# Mutations in a nanobody designed against a probable Fe(2+)-trafficking protein

The site on this probable Fe(2+)-trafficking protein from Pseudomonadota posed a problem of mixed chemistry. Its helices and loops presented aromatic and aliphatic side chains among amides and positive charges, so a binder had to cover nonpolar surface while leaving polar groups either paired or in water. All structures and outcomes reported here were computed, and although plausible, none has been checked by experiment.

Target sequence: MGRIVNCIKLKRELAGLDNIPYPGLLGERIFNNVSKEAWQEWINIQTRLINENRLNLADQKSREFLKNKMETFLFEDQNIEIDGYTPLSND

Starting nanobody (VHH): QVQLVESGGGMVQPGGSLRLSCAASGFTFISDFESWVRRAPGKGPEWVSYISIDNGSTIYADSVKGRFTISRDNAKNTLYLQMNSLKPEDTALYYCARINVYSSDDAVYWGQGTQVTVSS

Modelled complex:
Amino acid sequence: MGRIVNCIKLKRELAGLDNIPYPGLLGERIFNNVSKEAWQEWINIQTRLINENRLNLADQKSREFLKNKMETFLFEDQNIEIDGYTPLSND
Amino acid sequence: QVQLVESGGGMVQPGGSLRLSCAASGFTFISDFESWVRRAPGKGPEWVSYISIDNGSTIYADSVKGRFTISRDNAKNTLYLQMNSLKPEDTALYYCARINVYSSDDAVYWGQGTQVTVSS
């Protein structure tokens, strides 16, 4: 049994990530507050965004786009479903 | 520090196959992607494929779909590119890259490249 977090996205106690997903304060916030399940949902959305928008990940603008989408998906959906911009995840 | 070393390039006839390897050292974050990028003679870099470190999901450029397969051996910390049905236009210097999507600094690490030449 791995660690348990109170997942801010899914609103329940769930298995957390095994390791910090990336360094820094936002990575620590995700590690402490986002479940493995919610993170996997984000990774699937991220893959679709990269493919559909043909993102060049060496380009800083592309990385900023993904980071903003991640933050919205994980932390800003309390009262808002993101139907108008989520190309594949609402089905 | 992340260091990447490519190998497995060479000369091959059209229709042939090659497998490239990229040995990585240093730390790995689950948010990272690994990628193959190629630079053909006289051309700029072209992203060939990405693989997510987290769940192994893959993305391919249209020009290589169905012919190339990206994969990763987590135990060996090694990235692979299986290239089948090679064409002369696949001739390029192939680089592997490690990308931290969410880092503000040091977001991309590159290898030195390995040459692939496809000709009769």
């Amino acid at each position: 049994m791995g660690r348990i977090v109170n997942c801010i996205k899914l609103k329940r106690e769930l298995a957390g990530l095994d390791n910090i997903p990336y360094p820094g304060l936002l990575g620590e916030r995700i590690f402490n507050n986002v479940s493995k399940e919610a993170w996997q949902e984000w990774i699937n959305i991220q893959t679709r965004l990269i493919n559909e928008n043909r993102l060049n990940l060496a380009d800083q603008k592309s990385r900023e786009f993904l980071k903003n989408k991640m933050e919205t998906f994980l932390f800003e959906d309390q009262n808002i479903e993101i139907d108008g911009y989520t190309p594949l995840s609402n089905d | 520090q992340v260091q990447l070393v490519e190998s497995g390039g060479g000369m091959v006839q059209p229709g042939g196959s090659l497998r490239l390897s990229c040995a990585a050292s240093g730390f790995t974050f689950i948010s990272d992607f690994e990628s193959w990028v190629r630079r053909a003679p006289g051309k700029g870099p072209e992203w060939v494929s990405y693989i997510s470190i987290d769940n192994g999901s893959t993305i391919y450029a249209d020009s290589v779909k169905g012919r190339f397969t990206i994969s990763r051996d987590n135990a060996k910390n090694t990235l692979y590119l299986q290239m089948n049905s090679l064409k002369p236009e696949d001739t390029a210097l192939y680089y592997c890259a490690r990308i931290n999507v969410y880092s503000s600094d040091d977001a991309v690490y590159w290898g030195q490249g390995t040459q692939v030449t496809v000709s009769s």

Residues are numbered sequentially along each chain, without an antibody numbering scheme. Target residues are identified as such, and all others belong to the binder.

1. F33D/Y50S/S57Q/Y102F was predicted to bind much more weakly than the starting design, which remained the running best. Originally, F33 in CDR1 and Y50 in CDR2 covered target I50 and L57, and S57 hydrogen-bonded to target T47. Y50 also bonded to the target backbone at L55 and L57, and Y102 in CDR3 to target W42 and Q46. The mutant could not be placed reliably, but losing two rings and the Y102 hydroxyl plausibly cost both packing and hydrogen bonds.

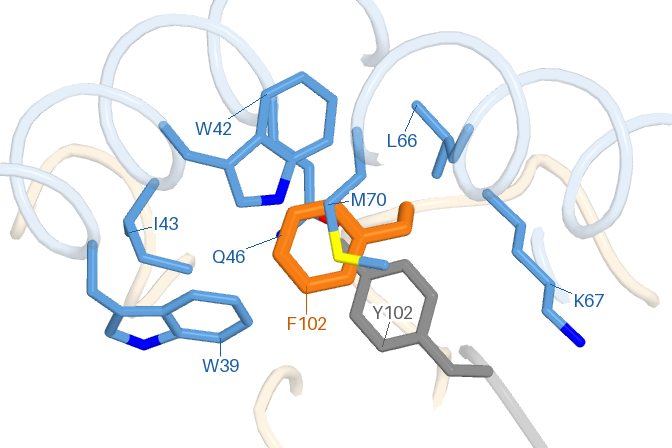
Y102F is overlaid on the earlier pose near target W42, Q46 and M70, with the old side chain gray, the new one orange and target residues blue. Throughout, dashed lines are the polar contacts of just the one model drawn; only those that persist from model to model count as bonds in the text.

2. With S31V/I59V, predicted affinity decreased. Neither serine nor valine at CDR1 position 31 made a lasting contact. In CDR2, I59 had rested against target T47, I50 and N51, whereas valine, one carbon smaller, no longer reached T47, which was the likelier cause.

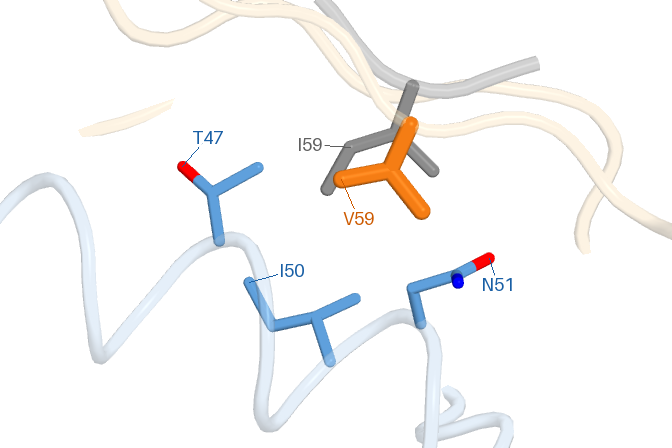
I59V is shown with target T47, I50 and N51.

3. F33L/Y50R/I99L/Y102R was expected to be a far weaker binder. F33, Y50 and CDR3 residue I99 had all converged on target L57, while Y102 lay against target Y22, K67 and M70. No dependable pose emerged, although two arginines would presumably be costly to bury on a surface already bearing positive charges.

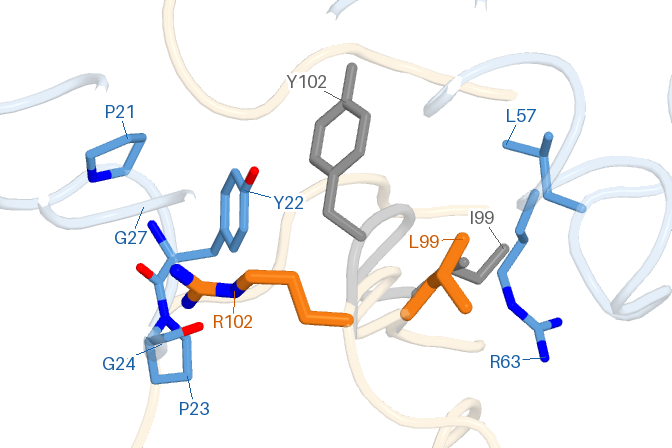
Y102R and I99L are overlaid on the earlier pose near target Y22, P23, L57 and R63.

4. Computed binding went up with S103R/S104N, which became the running best. Neither CDR3 serine had engaged the target steadily. R103 now lay against target Y22 and P23, N104 grazed target K67, and the Y102 backbone gained a hydrogen bond to that lysine. The longer reach apparently outweighed the loss of D54 packing with target I43 and V108 packing with target A58.

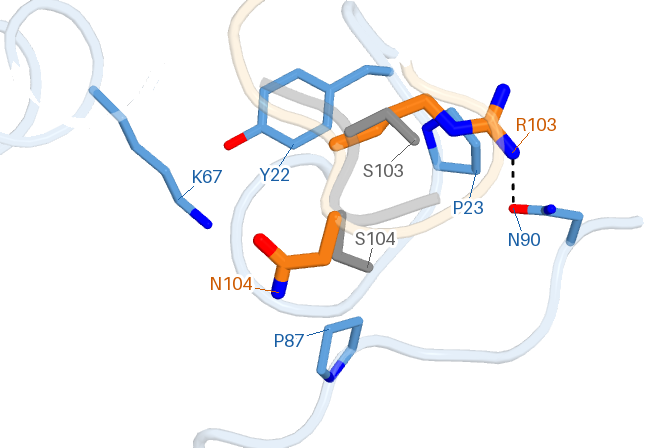
S103R and S104N are shown with target Y22, P23 and K67.

5. F29L/S31T/D54E/S57A improved the modelled interface and was carried forward. T31 kept the hydrogen bond that serine had by then formed to the target P21 backbone, and added packing with target P21 and W39. In CDR2, E54 kept a bond to target W39, lost one to target Q40, and settled against target W39 and I43. The extra carbon in each side chain may have covered this nonpolar patch better, although neither mutation was tested alone. Meanwhile, L29 gave up most of the phenylalanine's contact with target P21, Y22 and P23, I30 lost its packing, and position 57 still only brushed target T47.

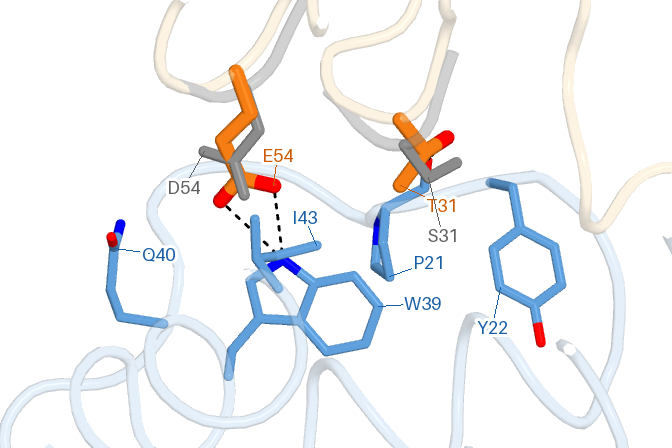
S31T and D54E are shown with target P21, W39, Q40 and I43.

6. Predicted affinity decreased sharply for I30Y/I59E/N100M/A107Y. I30 and N100 had been marginal contacts, whereas A107 met target R63 and I59 covered target T47, I50 and N51. Without a trustworthy pose, the cause remained uncertain. A carboxylate beside target I50 and crowding by the new tyrosines were both candidates.

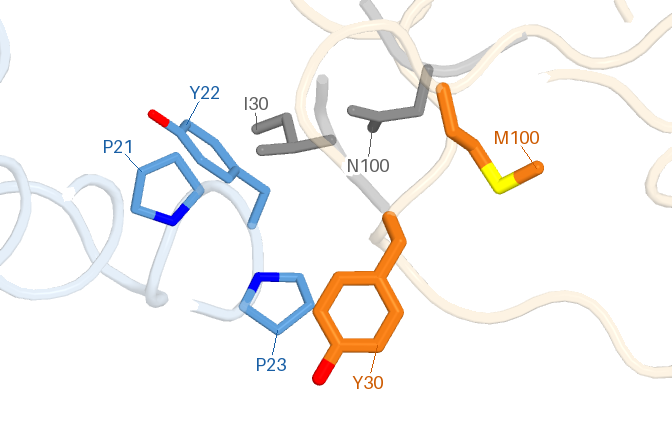
I30Y and N100M are overlaid on the earlier pose near target P21, Y22 and P23.

7. Y102F/R103T was predicted to bind more weakly. Phenylalanine retained packing with target Y22, K67 and M70, but lost contact with target W39 and the hydrogen bonds to target W42 and Q46. T103 rested on target P23, which arginine had only skimmed in the running best, so the missing hydroxyl at 102 was the more probable explanation.

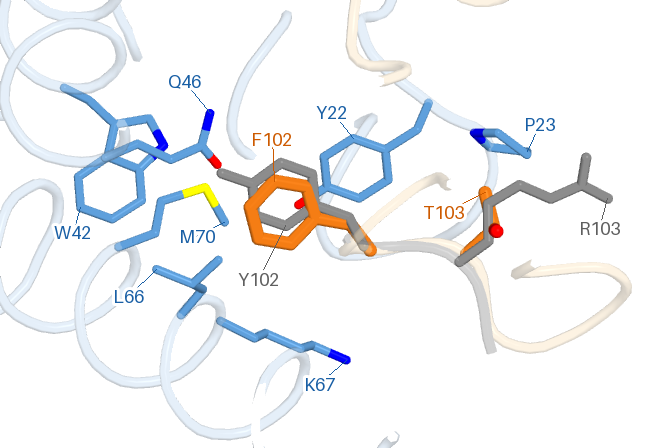
Y102F and R103T are shown with target Y22, P23, W42 and Q46.

8. With V101Y/Y102N, computed binding went down steeply. V101 in CDR3 had nestled against target L57, R63 and L66, next to the extensively engaged Y102. The model gave no reliable arrangement for this mutant. Tyrosine may have been too large for the valine's place, and asparagine too short to replace the ring and its hydroxyl.

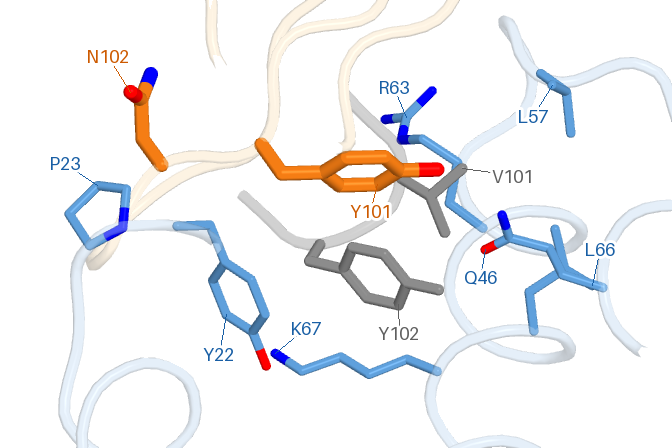
Y102N and V101Y are overlaid on the earlier pose near target Q46, L57, R63 and L66.

9. I30F/T31W/I59L/V101D was expected to be a much weaker binder. Its position on the target was unresolved, so only the old contacts offered clues. Aspartate put a charge where valine had met target L57 and L66, and tryptophan replaced a small residue hydrogen-bonded to the target P21 backbone. The effects at 30 and 59 could not be separated from these.

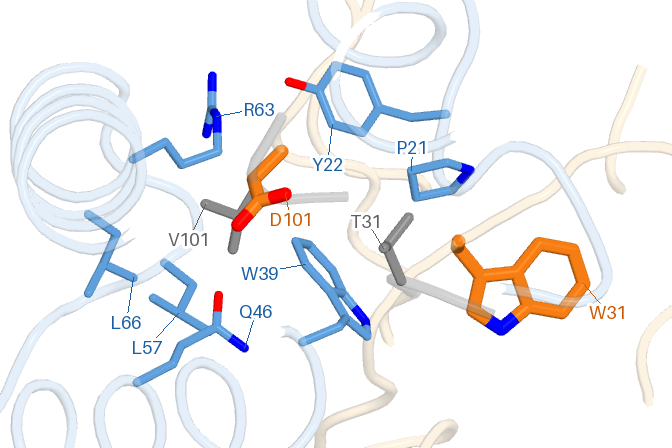
V101D and T31W are overlaid on the earlier pose near target P21, W39, L57 and L66.

10. The modelled interface deteriorated greatly with N100W/Y102Q. W100 in CDR3 only grazed target R63. Q102 still lay along target Y22, K67 and M70, but its amide did not reproduce the bonds to target W42 and Q46, suggesting that these depended on how the tyrosine ring positioned its hydroxyl. T31 also lost its hold on target P21 and W39.

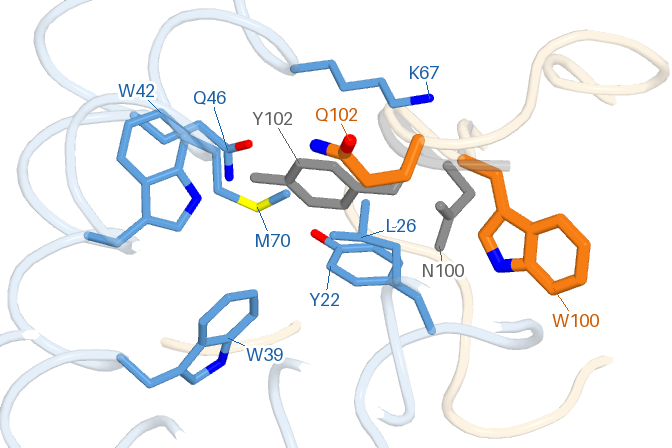
Y102Q and N100W are shown with target Y22, W42, Q46 and M70.

11. I59S/N104W was predicted to bind far more weakly. Serine hydrogen-bonded to target N51 but surrendered the isoleucine's packing, and Y50 lost its bonds to the target backbone at L55 and L57. W104 made only glancing contact with target P23 and G24. As in mutant 2, less nonpolar bulk at 59 probably contributed.

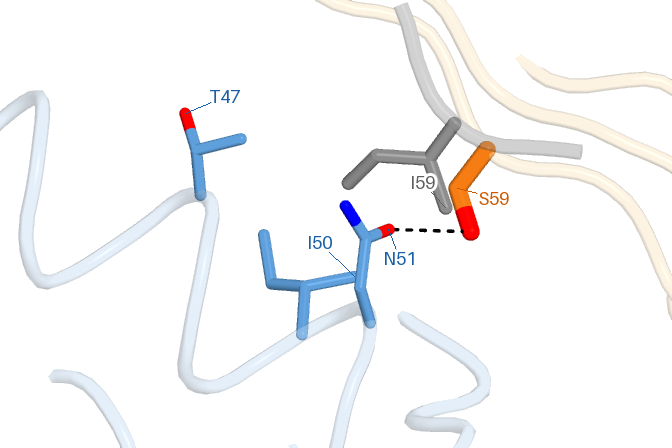
I59S is shown with target T47, I50 and N51.

12. For T31S/N104S, which restored two starting residues, predicted affinity decreased. S31 kept its bond and packing with target P21 but lost target W39, and S104 lost the light contact with target K67. This was consistent with a useful role for the threonine methyl group, though either reversion could have mattered.

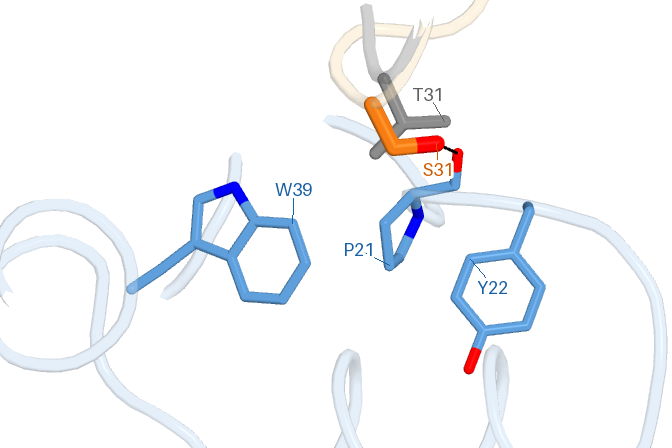
T31S is shown with target P21, Y22 and W39.

13. Computed binding went down markedly with N55T/V101W. CDR2 position 55 remained peripheral. W101 lay against target L66, K67 and M70, leaving the valine's contacts with target L57 and R63, while Y102 lost its bond to target W42. The large indole appeared to intrude on the surface used by Y102.

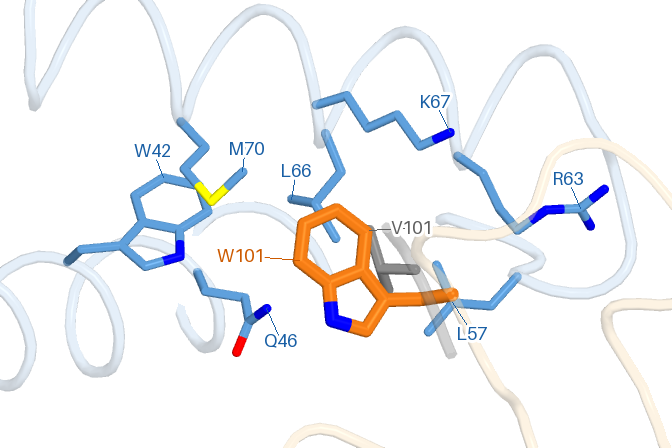
V101W is shown with target W42, L57, L66, K67 and M70.

14. L29N/F33Y left predicted affinity about the same and was not retained. Y33 kept the packing with target I50 and L57 and added hydrogen bonds to target Q46 and T47, while position 29 stayed marginal. Any gain may have been offset by the cost of stripping water from the hydroxyl, or by lost contacts of V101 with target R63 and Y102 with target K67.

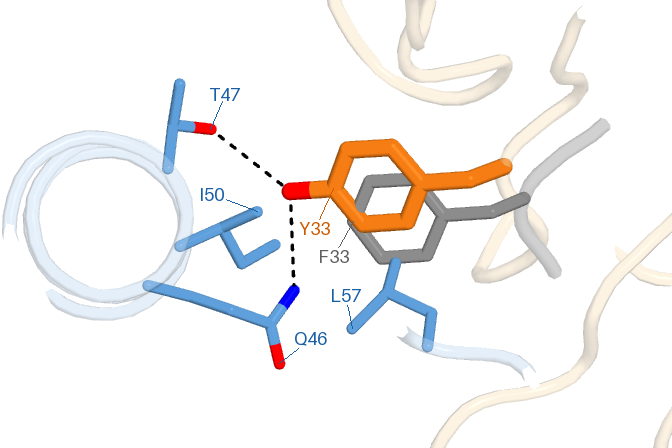
F33Y is shown with target Q46, T47, I50 and L57.

15. E54D/V101P was expected to bind about as well as the running best, which stayed in place. D54 kept the bond to target W39 but lost the glutamate's packing. Proline, compact and nonpolar like valine, held target R63 and L66 but not L57. New packing nearby, including Y102 against target W42, may have compensated.

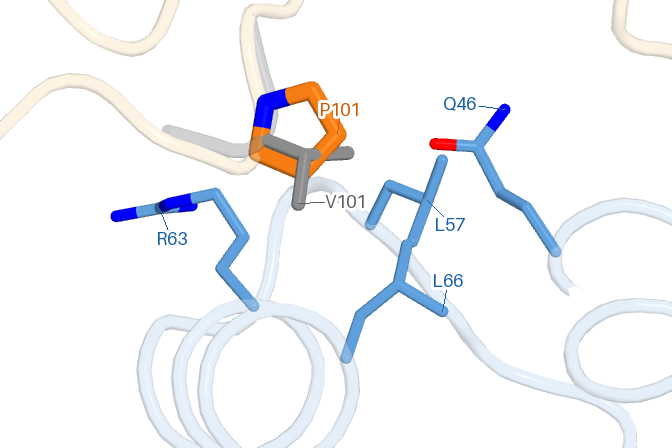
V101P is shown with target Q46, L57, R63 and L66.

16. S52N/V101P was predicted to bind more tightly and became the running best. In CDR2, N52 lightly touched target I43 and Q46, where serine had made no steady contact. P101 again held target R63 and L66, I30 regained packing with target L17, P21 and W39, and E54 lost target I43. The contrast with mutant 15 suggested a benefit from N52, from keeping E54, or from both, but the slight contacts of N52 did not themselves explain the gain.

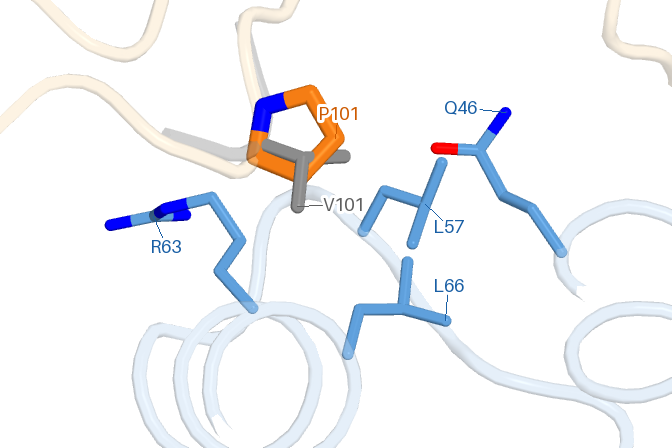
V101P is shown beside target Q46, L57, R63 and L66.

Mutant 16 was the best design overall. It carried F29L/S31T/S52N/D54E/S57A/V101P/S103R/S104N, had a confidently modelled interface, and was expected to be a much stronger binder than the starting design.

Final sequence: QVQLVESGGGMVQPGGSLRLSCAASGFTLITDFESWVRRAPGKGPEWVSYINIENGATIYADSVKGRFTISRDNAKNTLYLQMNSLKPEDTALYYCARINPYRNDDAVYWGQGTQVTVSS

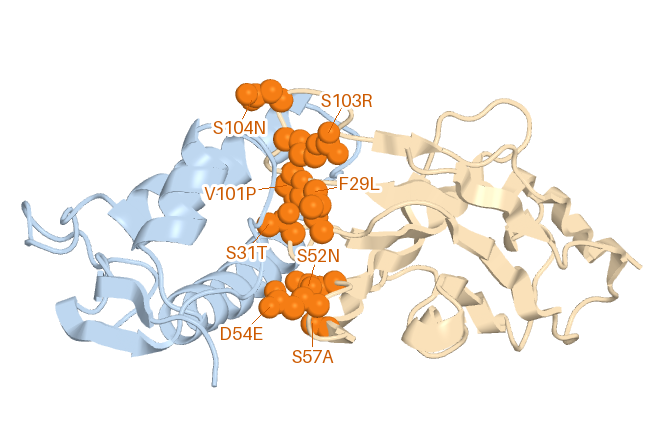
The final complex is shown with the target pale blue, the binder pale orange and the side chains that differ from the start as orange spheres.

The predictions favored tyrosine at 102, with its ring against target Y22, L66, K67 and M70 and hydrogen bonds to target W42 and Q46. Beside it, they favored a compact nonpolar residue at 101, valine or proline. The patch around target I50 and L57 was best served by phenylalanine or tyrosine at 33, tyrosine at 50 and isoleucine at 59, supported by I99. Around target P21, Y22, P23 and W39, the preferred combination was I30, T31, E54 and R103, with N104 bonding to target K67. Framework residues W47 and W110 added packing, and D62 formed a salt bridge with target R54, although these three were never varied.

Because every mutant combined mutations, the preferences at single positions remained inferences. Within that limit, the predictions favored modest additions at the rim of an intact aromatic and aliphatic core, and argued against replacing Y102, putting bulk or charge at 101, shrinking or charging position 59, or removing the rings at 33 and 50.